# Fitting an antibody Fv to an acyl carrier protein

The starting design is an antibody Fv that sits against helices and neighbouring loops of its target, an acyl carrier protein from Burkholderiales. All structures and binding outcomes here come from computation, not measurement.

Target sequence: MSNKERYDQVFEKCFSVQPGVLDEKFVYNCIPAWDSVGHMGLIAALEEEFDIMMDTEDIIEFGSYTVGIEKLKKYGVDISA

Starting design: VH: DVQLQESGPSLVKPSQTLSLTCSVTGDSITSDHWSWIRKFPGNRLEYMGFVTRSGIAFYNPSLKSRISITRDTSKNQYYLDLNSVTTEDTATYYCANYMGSYWGQGTLVTVSA VL: DIVLTQSPATLSVTPGNSVSLSCRASQSVGSELHWYQQKSHESPRLLIKYASERVSGIPSRFSGSGSGTDFTLSINSVETEDFGMYFCQQRGLPSITFGGGTKLEIK

Co-folded model of the target and the binder:
């Protein structure tokens, strides 16, 4: 699977969402499941999927699907390729 | 120098919404993350939540259905709204930056009929 | 939630003596453990961040140690201005928590 497919599957599984909703409008709190508890679940799932450990500042600034793509570059994960 | 000042009512009736303002001077609220903390009678501290420099809020799960932390960057203020209060919400409320380097002086809010 | 248990609840000390305050976490917080002082009618004051990093302007008689679940705040040669409440805090999301506090009082 591509990195984008892996990234999208993490979101879909964590939040039980359809593939088509993952865009620049998919942000923290846009659905009830993406609250602070759901956020830490998402971060843990991304860390496991890509074998990374995110810094606290990157965790708290991870505010949307598209911001997350930019954050992962710091950790050597290129989603857009 | 960064200074924080809480403002709002000192008395709120049960079932109402407690609304507080923190005014920040000496720095832009977009430069830091900003918190609400409260101290109950008996010296117990509770971290209520914070809003990030980009405006994303993180809340204590025990409060998540009742709490909202928002901000107005044009006024350099951030806010606490706590819904459906009871007498158990009587506390001194503090605003502070995320790391706890700067604190307001605190404001006592009493919830009483 | 990560529970922080502080002991003792009250610690009586004669000025000039040294004390240690304990904070125990219910699960590992790494080094994300911070110490605050709160005197009567004042706001909390950050003393130590990240378990052992003394904040600028805090007297050198304050020091912090520990990692994981067991943490200690040490005050070497307590001064009369040091009496008050001491709280530990951890910053694990989603629930940032404080310990219940230790009251440091004159013996």
């Amino acid at each position: 699977m591509s990195n984008k497919e892996r990234y999208d599957q993490v979101f879909e599984k964590c939040f039980s969402v359809q593939p088509g909703v993952l865009d620049e409008k998919f942000v923290y709190n846009c659905i009830p499941a993406w609250d602070s508890v759901g956020h830490m679940g998402l971060i843990a799932a991304l860390e496991e999927e890509f074998d990374i450990m995110m810094d606290t500042e990157d965790i708290i600034e991870f505010g949307s699907y598209t911001v997350g793509i930019e954050k992962l570059k710091k950790y050597g994960v290129d989603i857009s390729a | 120098d960064v200074q924080l000042q809480e403002s709002g009512p000192s008395l709120v009736k049960p079932s109402q919404t407690l609304s507080l303002t923190c005014s920040v001077t000496g720095d832009s609220i977009t430069s830091d993350h900003w918190s609400w903390i409260r101290k109950f009678p008996g010296n117990r501290l509770e971290y209520m939540g914070f809003v990030t420099r980009s405006g994303i809020a993180f809340y204590n799960p025990s409060l998540k259905s009742r709490i909202s932390i928002t901000r107005d960057t044009s006024k350099n203020q951030y806010y606490l709204d706590l819904n459906s209060v009871t007498t158990e919400d009587t506390a001194t409320y503090y605003c502070a930056n995320y790391m706890g380097s700067y604190w307001g002086q605190g404001t006592l809010v009493t919830v009483s009929a | 939630d990560i529970v922080l248990t502080q002991s003792p609840a009250t610690l009586s000390v004669t000025p000039g003596n040294s004390v240690s305050l304990s904070c125990r976490a219910s699960q590992s917080v790494g080094s994300e453990l911070h110490w605050y002082q709160q005197k009567s009618h004042e706001s909390p004051r950050l003393l130590i961040k990240y378990a052992s990093e003394r904040v600028s302007g805090i007297p050198s008689r304050f020091s912090g140690s520990g990692s994981g679940t067991d943490f200690t705040l040490s005050i070497n040669s307590v001064e009369t201005e040091d009496f008050g409440m001491y709280f530990c805090q951890q910053r694990g999301l989603p629930s940032i928590t404080f310990g219940g506090g230790t009251k440091l009082e004159i013996k």

Numbering is sequential along each chain. Binder residues are marked VH or VL, and unmarked residues belong to the target.

CDR-H2 supplies most of the initial contacts. VH Arg53 forms salt bridges with Glu57 and Glu61, and VH Ser54 hydrogen-bonds to Glu61. VH Phe50, Thr52 and Phe58 gather around Ile60, while VH Ala57 and Tyr59 make backbone hydrogen bonds to Tyr28 and Ser36. From CDR-H1, VH His33 reaches Glu57 and Ile60, and from CDR-L3, VL Leu93 rests on Met40.

Each trial modifies the current lead, the best design so far.

## CDR-L3 and the heavy-chain loops

Problem 1. Is the VL Leu93Glu variant predicted to be the better binder?

Solution. No, it is predicted to be comparable, and the starting design remains the current lead. The glutamate gives up leucine's contact with Met40 and finds no lasting partner, while VH Arg53 gains a backbone hydrogen bond to Glu61. The leucine contact may contribute little, or the new bond may offset its loss.

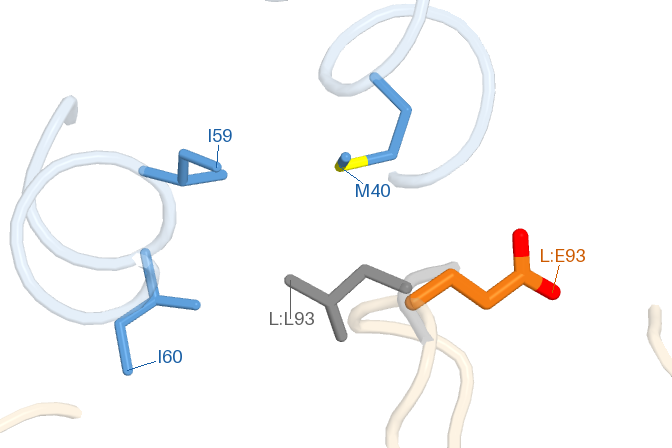
VL Leu93Glu near Met40, Ile59 and Ile60, with the old side chain gray, the new one orange and target residues blue. Only one of the repeated predictions is pictured each time, with dashes for its possible hydrogen bonds; only those that persist from model to model count as bonds in the text.

Problem 2. Do VH Arg53Ile and VH Tyr59Ser weaken or strengthen the predicted grip?

Solution. They weaken it, and no reliable pose emerges. Isoleucine cannot reproduce arginine's salt bridges to Glu57 and Glu61, a plausible cost. VH Tyr59 bonds to Ser36 through the backbone, which serine could in principle preserve, but the two effects cannot be separated.

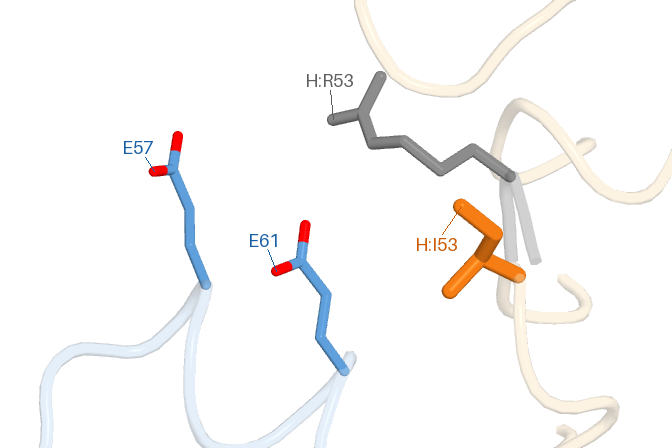
VH Arg53Ile beside Glu57 and Glu61.

Problem 3. With VH His33Tyr, Ile56Phe and Gly100Phe, is modelled binding tighter or looser?

Solution. Much looser, with the binder's placement uncertain. Originally VH His33 hydrogen-bonds to Glu57, VH Ile56 lies against Tyr28 and Gly63, and VH Gly100 in CDR-H3 has no stable contact. Three bulkier side chains may crowd the interface or distort the loops.

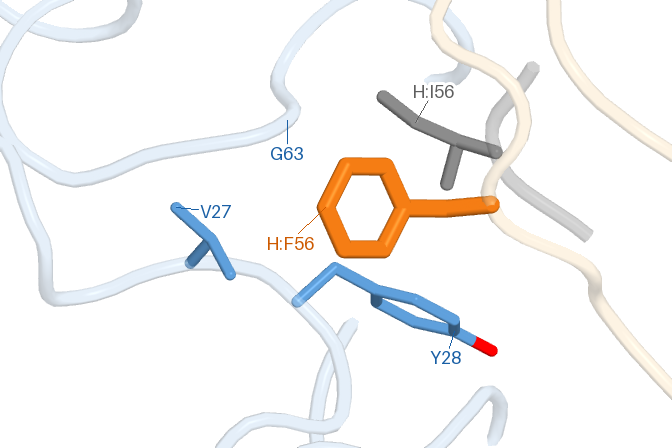
VH Ile56Phe, overlaid on the earlier pose, near Val27, Tyr28 and Gly63.

Problem 4. Is a variant with VH Phe50Tyr, VL Leu93Arg and VL Pro94Lys predicted to bind better?

Solution. No, far worse, and it has no dependable pose. The original residues meet Ile60, meet Met40, and graze Ser36 and Met40, respectively. A hydroxyl and two positive charges may suit this largely nonpolar surface poorly, though no single substitution can be blamed.

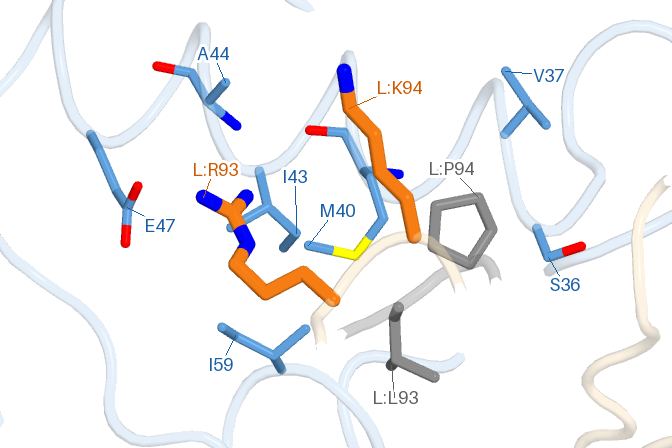
VL Leu93Arg and Pro94Lys, overlaid on the earlier pose, near Ser36, Val37, Met40 and Glu47.

Problem 5. What do VH Ile56Val, VH Phe58Leu and VL Leu93Ile do to the predicted grip?

Solution. They weaken it greatly, leaving the pose unresolved. All three stay hydrophobic, but both VH side chains shrink. VH Phe58 spans Ser36, His39 and Ile60 in the current lead, so losing its broad ring is one possible cause.

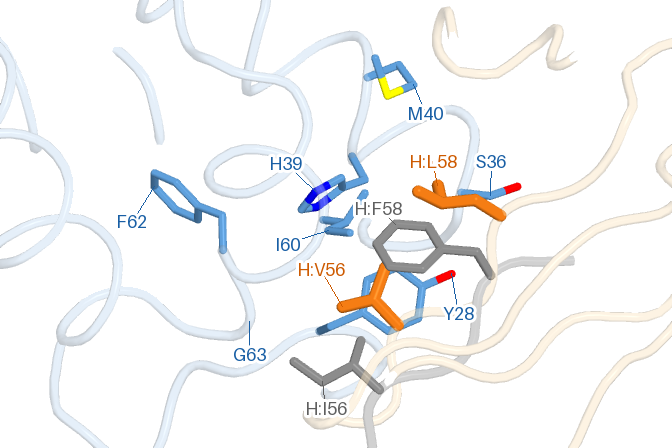
VH Ile56Val and Phe58Leu among Tyr28, Ser36, His39, Ile60 and Gly63.

## CDR-H2 beside the acidic helix

Problem 6. Relative to the current lead, is VH Arg53Trp expected to bind more tightly or more loosely?

Solution. Far more loosely, with no trustworthy pose. This trial isolates the position: a flexible, positive side chain paired with Glu57 and Glu61 becomes a bulky, neutral ring. The lost charge pairing probably matters, and the shape may too.

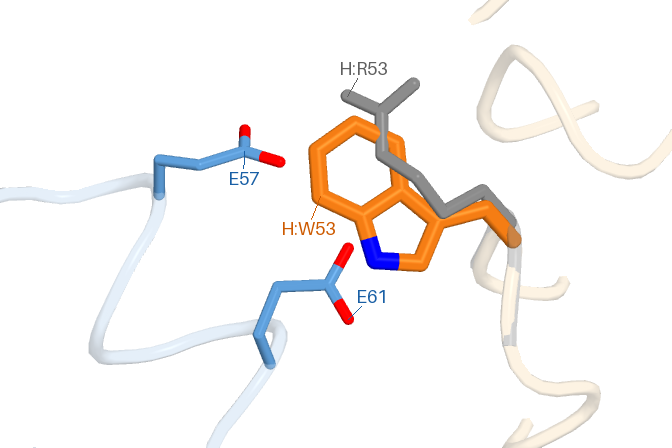
VH Arg53Trp, overlaid on the earlier pose, beside Glu57 and Glu61.

Problem 7. Do VH Phe50Ile, Thr52Val and Arg53Ile make a better predicted binder?

Solution. No, a far worse one, whose position on the target is unclear. The first two alter side chains that lie on Ile60, and the third removes the salt bridges. The result fits a need for arginine without singling it out.

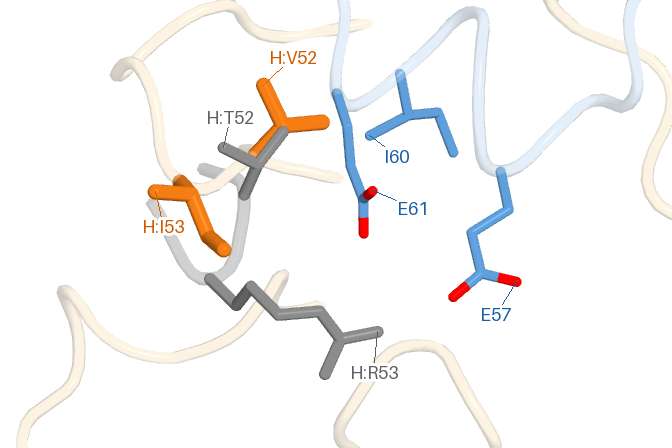
VH Thr52Val and Arg53Ile near Glu57, Ile60 and Glu61.

Problem 8. Does VH Thr52Ser weaken or strengthen the modelled grip?

Solution. It strengthens it greatly, and this variant becomes the current lead. Threonine presses against Ile60, whereas serine, one methyl group smaller, hydrogen-bonds to Glu61. The bond may help, but the gain could also come from relieving crowding beside Ile60.

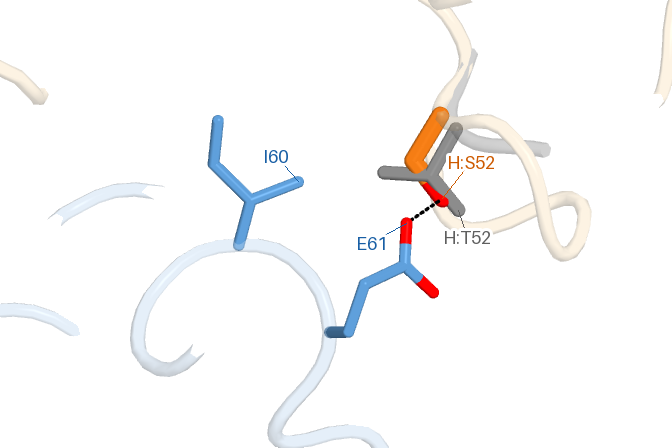
VH Thr52Ser beside Ile60 and Glu61.

## Around Met40 and Ile60

Problem 9. Is predicted binding tighter or looser with VH Met99Arg and VL Leu93Phe?

Solution. Looser, so neither is carried forward. VH Arg99 forms a salt bridge with Glu57, where methionine had no steady partner. VL Phe93 extends beyond Met40 to Thr56, Ile59 and Ile60, and VH His33 now touches Glu61. These added contacts do not explain the decline.

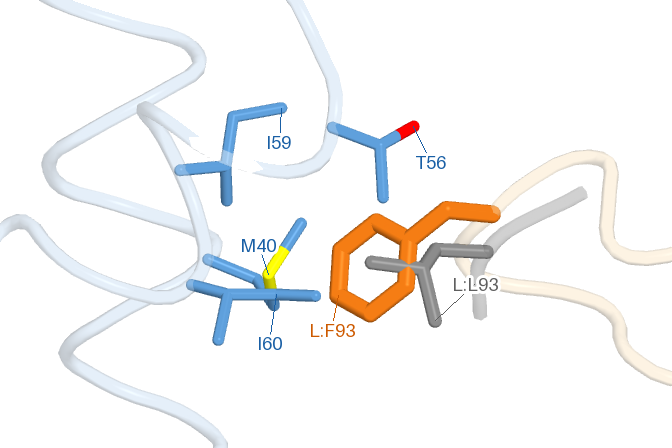
VL Leu93Phe near Met40, Thr56, Ile59 and Ile60, with the old binder overlaid on the new pose.

Problem 10. Is the variant with VH Phe50Tyr and VH Ser52Thr predicted to be better?

Solution. No, far worse. VH Tyr50 still meets Ile60, and VH His33 and Phe58 pick up contacts, but VH Thr52 trades the Glu61 hydrogen bond for contact with Ile60 again. Undoing trial 8 could account for the drop, so the tyrosine's effect is unknown.

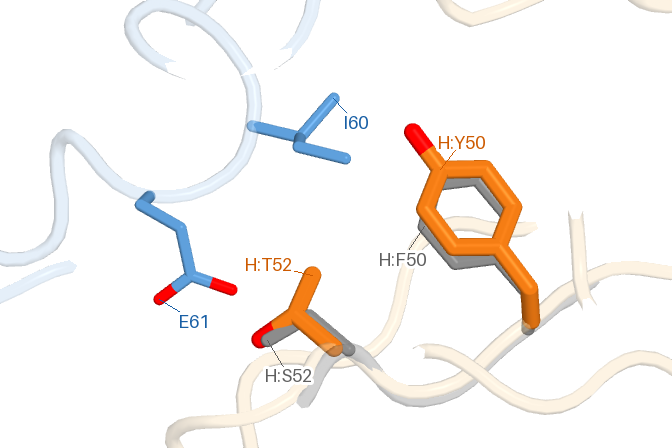
VH Ser52Thr and Phe50Tyr beside Ile60 and Glu61.

Problem 11. Do VL Leu93Phe and VL Pro94Ile weaken or strengthen the expected grip?

Solution. They strengthen it, and both enter the current lead. VL Phe93 covers His39, Met40, Ile59 and Ile60, where leucine reached only Met40. VL Ile94 keeps Met40 but gives up proline's contacts with Ser36 and Val37. VH Phe58 also gains Tyr28, and VH Tyr98 gains Thr56. The ring plausibly fills a hydrophobic patch, although trial 9 shows that it does not guarantee a gain.

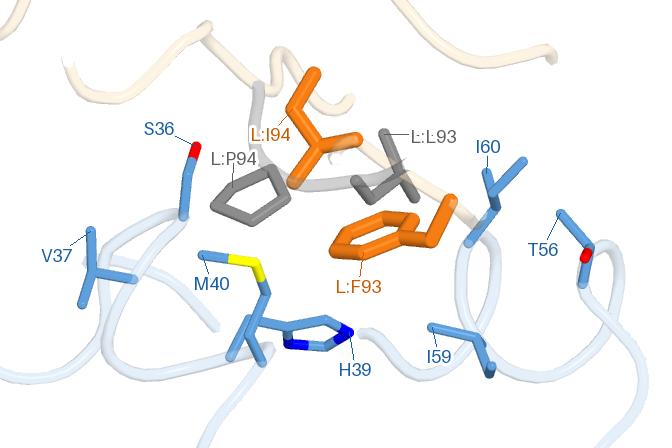
VL Leu93Phe and Pro94Ile near Val37, His39, Met40, Ile59 and Ile60.

Problem 12. Do VH Phe50Tyr, VH Arg53Lys and VL Phe93Trp give a tighter or looser binder in the model?

Solution. A much looser one. Each new side chain keeps its predecessor's partners, including the salt bridge to Glu57, and VH Ser52 recovers a Glu61 hydrogen bond that had faded. However, VH Tyr59 loses Ser36, VH Pro61 loses Val37 and VH Tyr98 loses Thr56. Together, these conservative substitutions may shift how the binder sits.

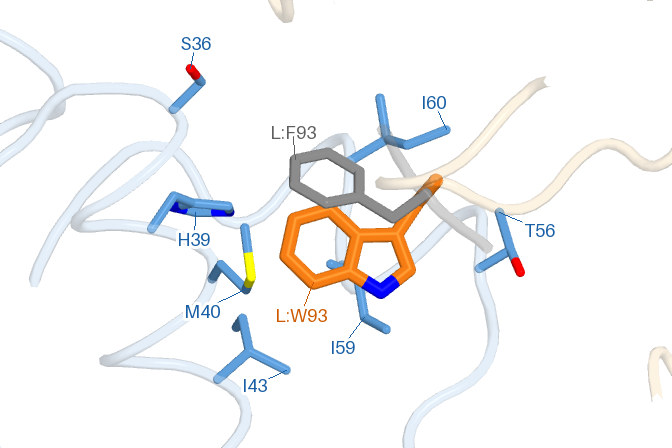
VL Phe93Trp near His39, Met40, Ile59 and Ile60.

## From Tyr28 across to the glutamates

Problem 13. Are VH Ser52Ala, Ser54Asn and Ile56Leu predicted to improve on the current lead?

Solution. Yes, and all three are kept. VH Ala52 only brushes Ile60, much like the serine before it. VH Asn54 gives up a hydrogen bond to Glu61, VH Leu56 stays on Tyr28, and VH His33 adds packing against Glu57. The contacts do not clearly explain the gain, but they suggest that small size matters more than a hydroxyl at VH 52.

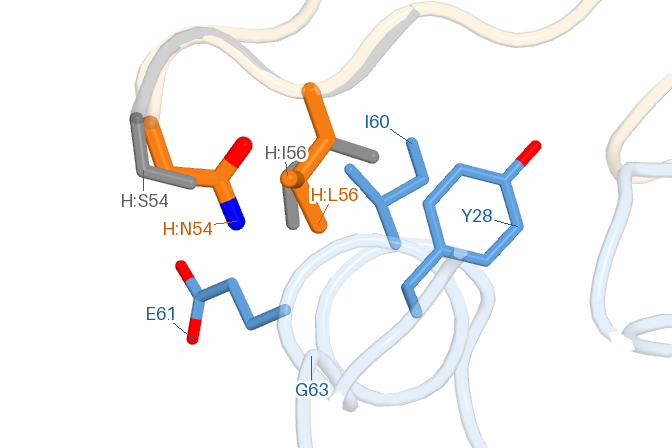
VH Ile56Leu and Ser54Asn near Tyr28, Ile60, Glu61 and Gly63.

Problem 14. How does VL Phe93Thr affect the predicted grip?

Solution. It weakens it, and phenylalanine stays. Threonine only skims Met40, abandoning His39, Ile59 and Ile60, and VH Tyr98 loses Thr56. This single substitution supports the idea that the ring's coverage helps in this design.

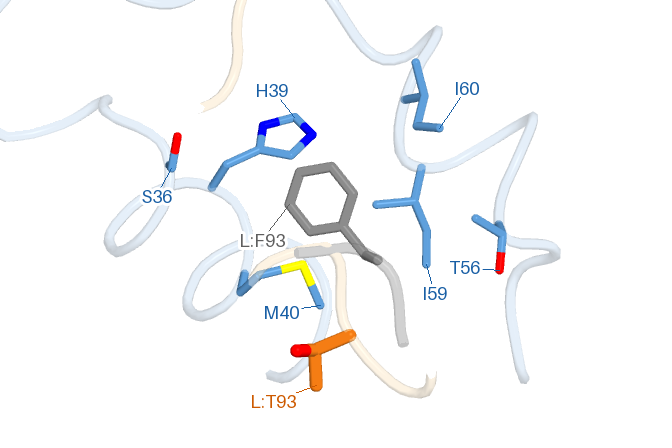
VL Phe93Thr near His39, Met40, Ile59 and Ile60.

Problem 15. With VH His33Met and VH Phe58Ser, is computed binding tighter or looser?

Solution. Far looser, and no convincing pose is found. Methionine cannot replicate histidine's hydrogen bond to Glu57, and serine cannot span Tyr28 and His39 as phenylalanine does. Either loss, or both, could be responsible.

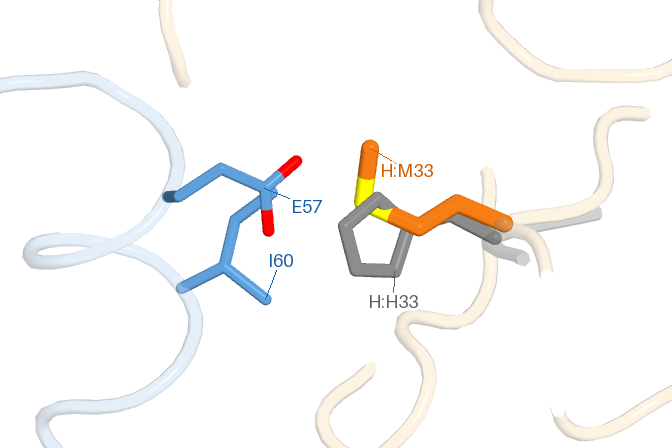
VH His33Met, overlaid on the earlier pose, beside Glu57 and Ile60.

## What the target wants

The best design comes from trial 13. It differs from the start by VH Thr52Ala, Ser54Asn and Ile56Leu and VL Leu93Phe and Pro94Ile, and is predicted to bind far better, with a confidently modelled interface.

Final design: VH: DVQLQESGPSLVKPSQTLSLTCSVTGDSITSDHWSWIRKFPGNRLEYMGFVARNGLAFYNPSLKSRISITRDTSKNQYYLDLNSVTTEDTATYYCANYMGSYWGQGTLVTVSA VL: DIVLTQSPATLSVTPGNSVSLSCRASQSVGSELHWYQQKSHESPRLLIKYASERVSGIPSRFSGSGSGTDFTLSINSVETEDFGMYFCQQRGFISITFGGGTKLEIK

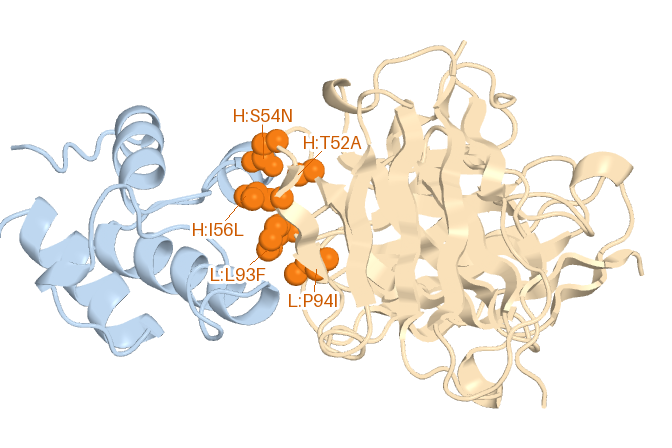
The final complex, with the target pale blue, the binder pale orange and side chains that differ from the start as orange spheres.

The predictions favor aromatic cover around Ile60, supplied by VH His33, Phe50 and Tyr98 and by VL Phe93, which also spans His39, Met40 and Ile59. Next to this, they favor a small residue, serine or alanine, at VH 52. Glu57 is well served by VH Arg53 and His33, whereas hydrogen bonds to Glu61 appear dispensable.

On the other side, VH Leu56 and Phe58 provide hydrophobic cover for Tyr28, and VL Ile94 does so for Met40. The backbone bonds from VH Ala57 and Tyr59 complete the interface, along with two framework contacts, VH Pro61 on Val37 and VH Lys64 paired with Asp35.

The clearest things to avoid, by prediction, are threonine at VH 52, tryptophan at VH 53 and threonine in place of VL Phe93. Replacing VH His33, Phe50 or Phe58 also looks risky, though each is changed only alongside other substitutions.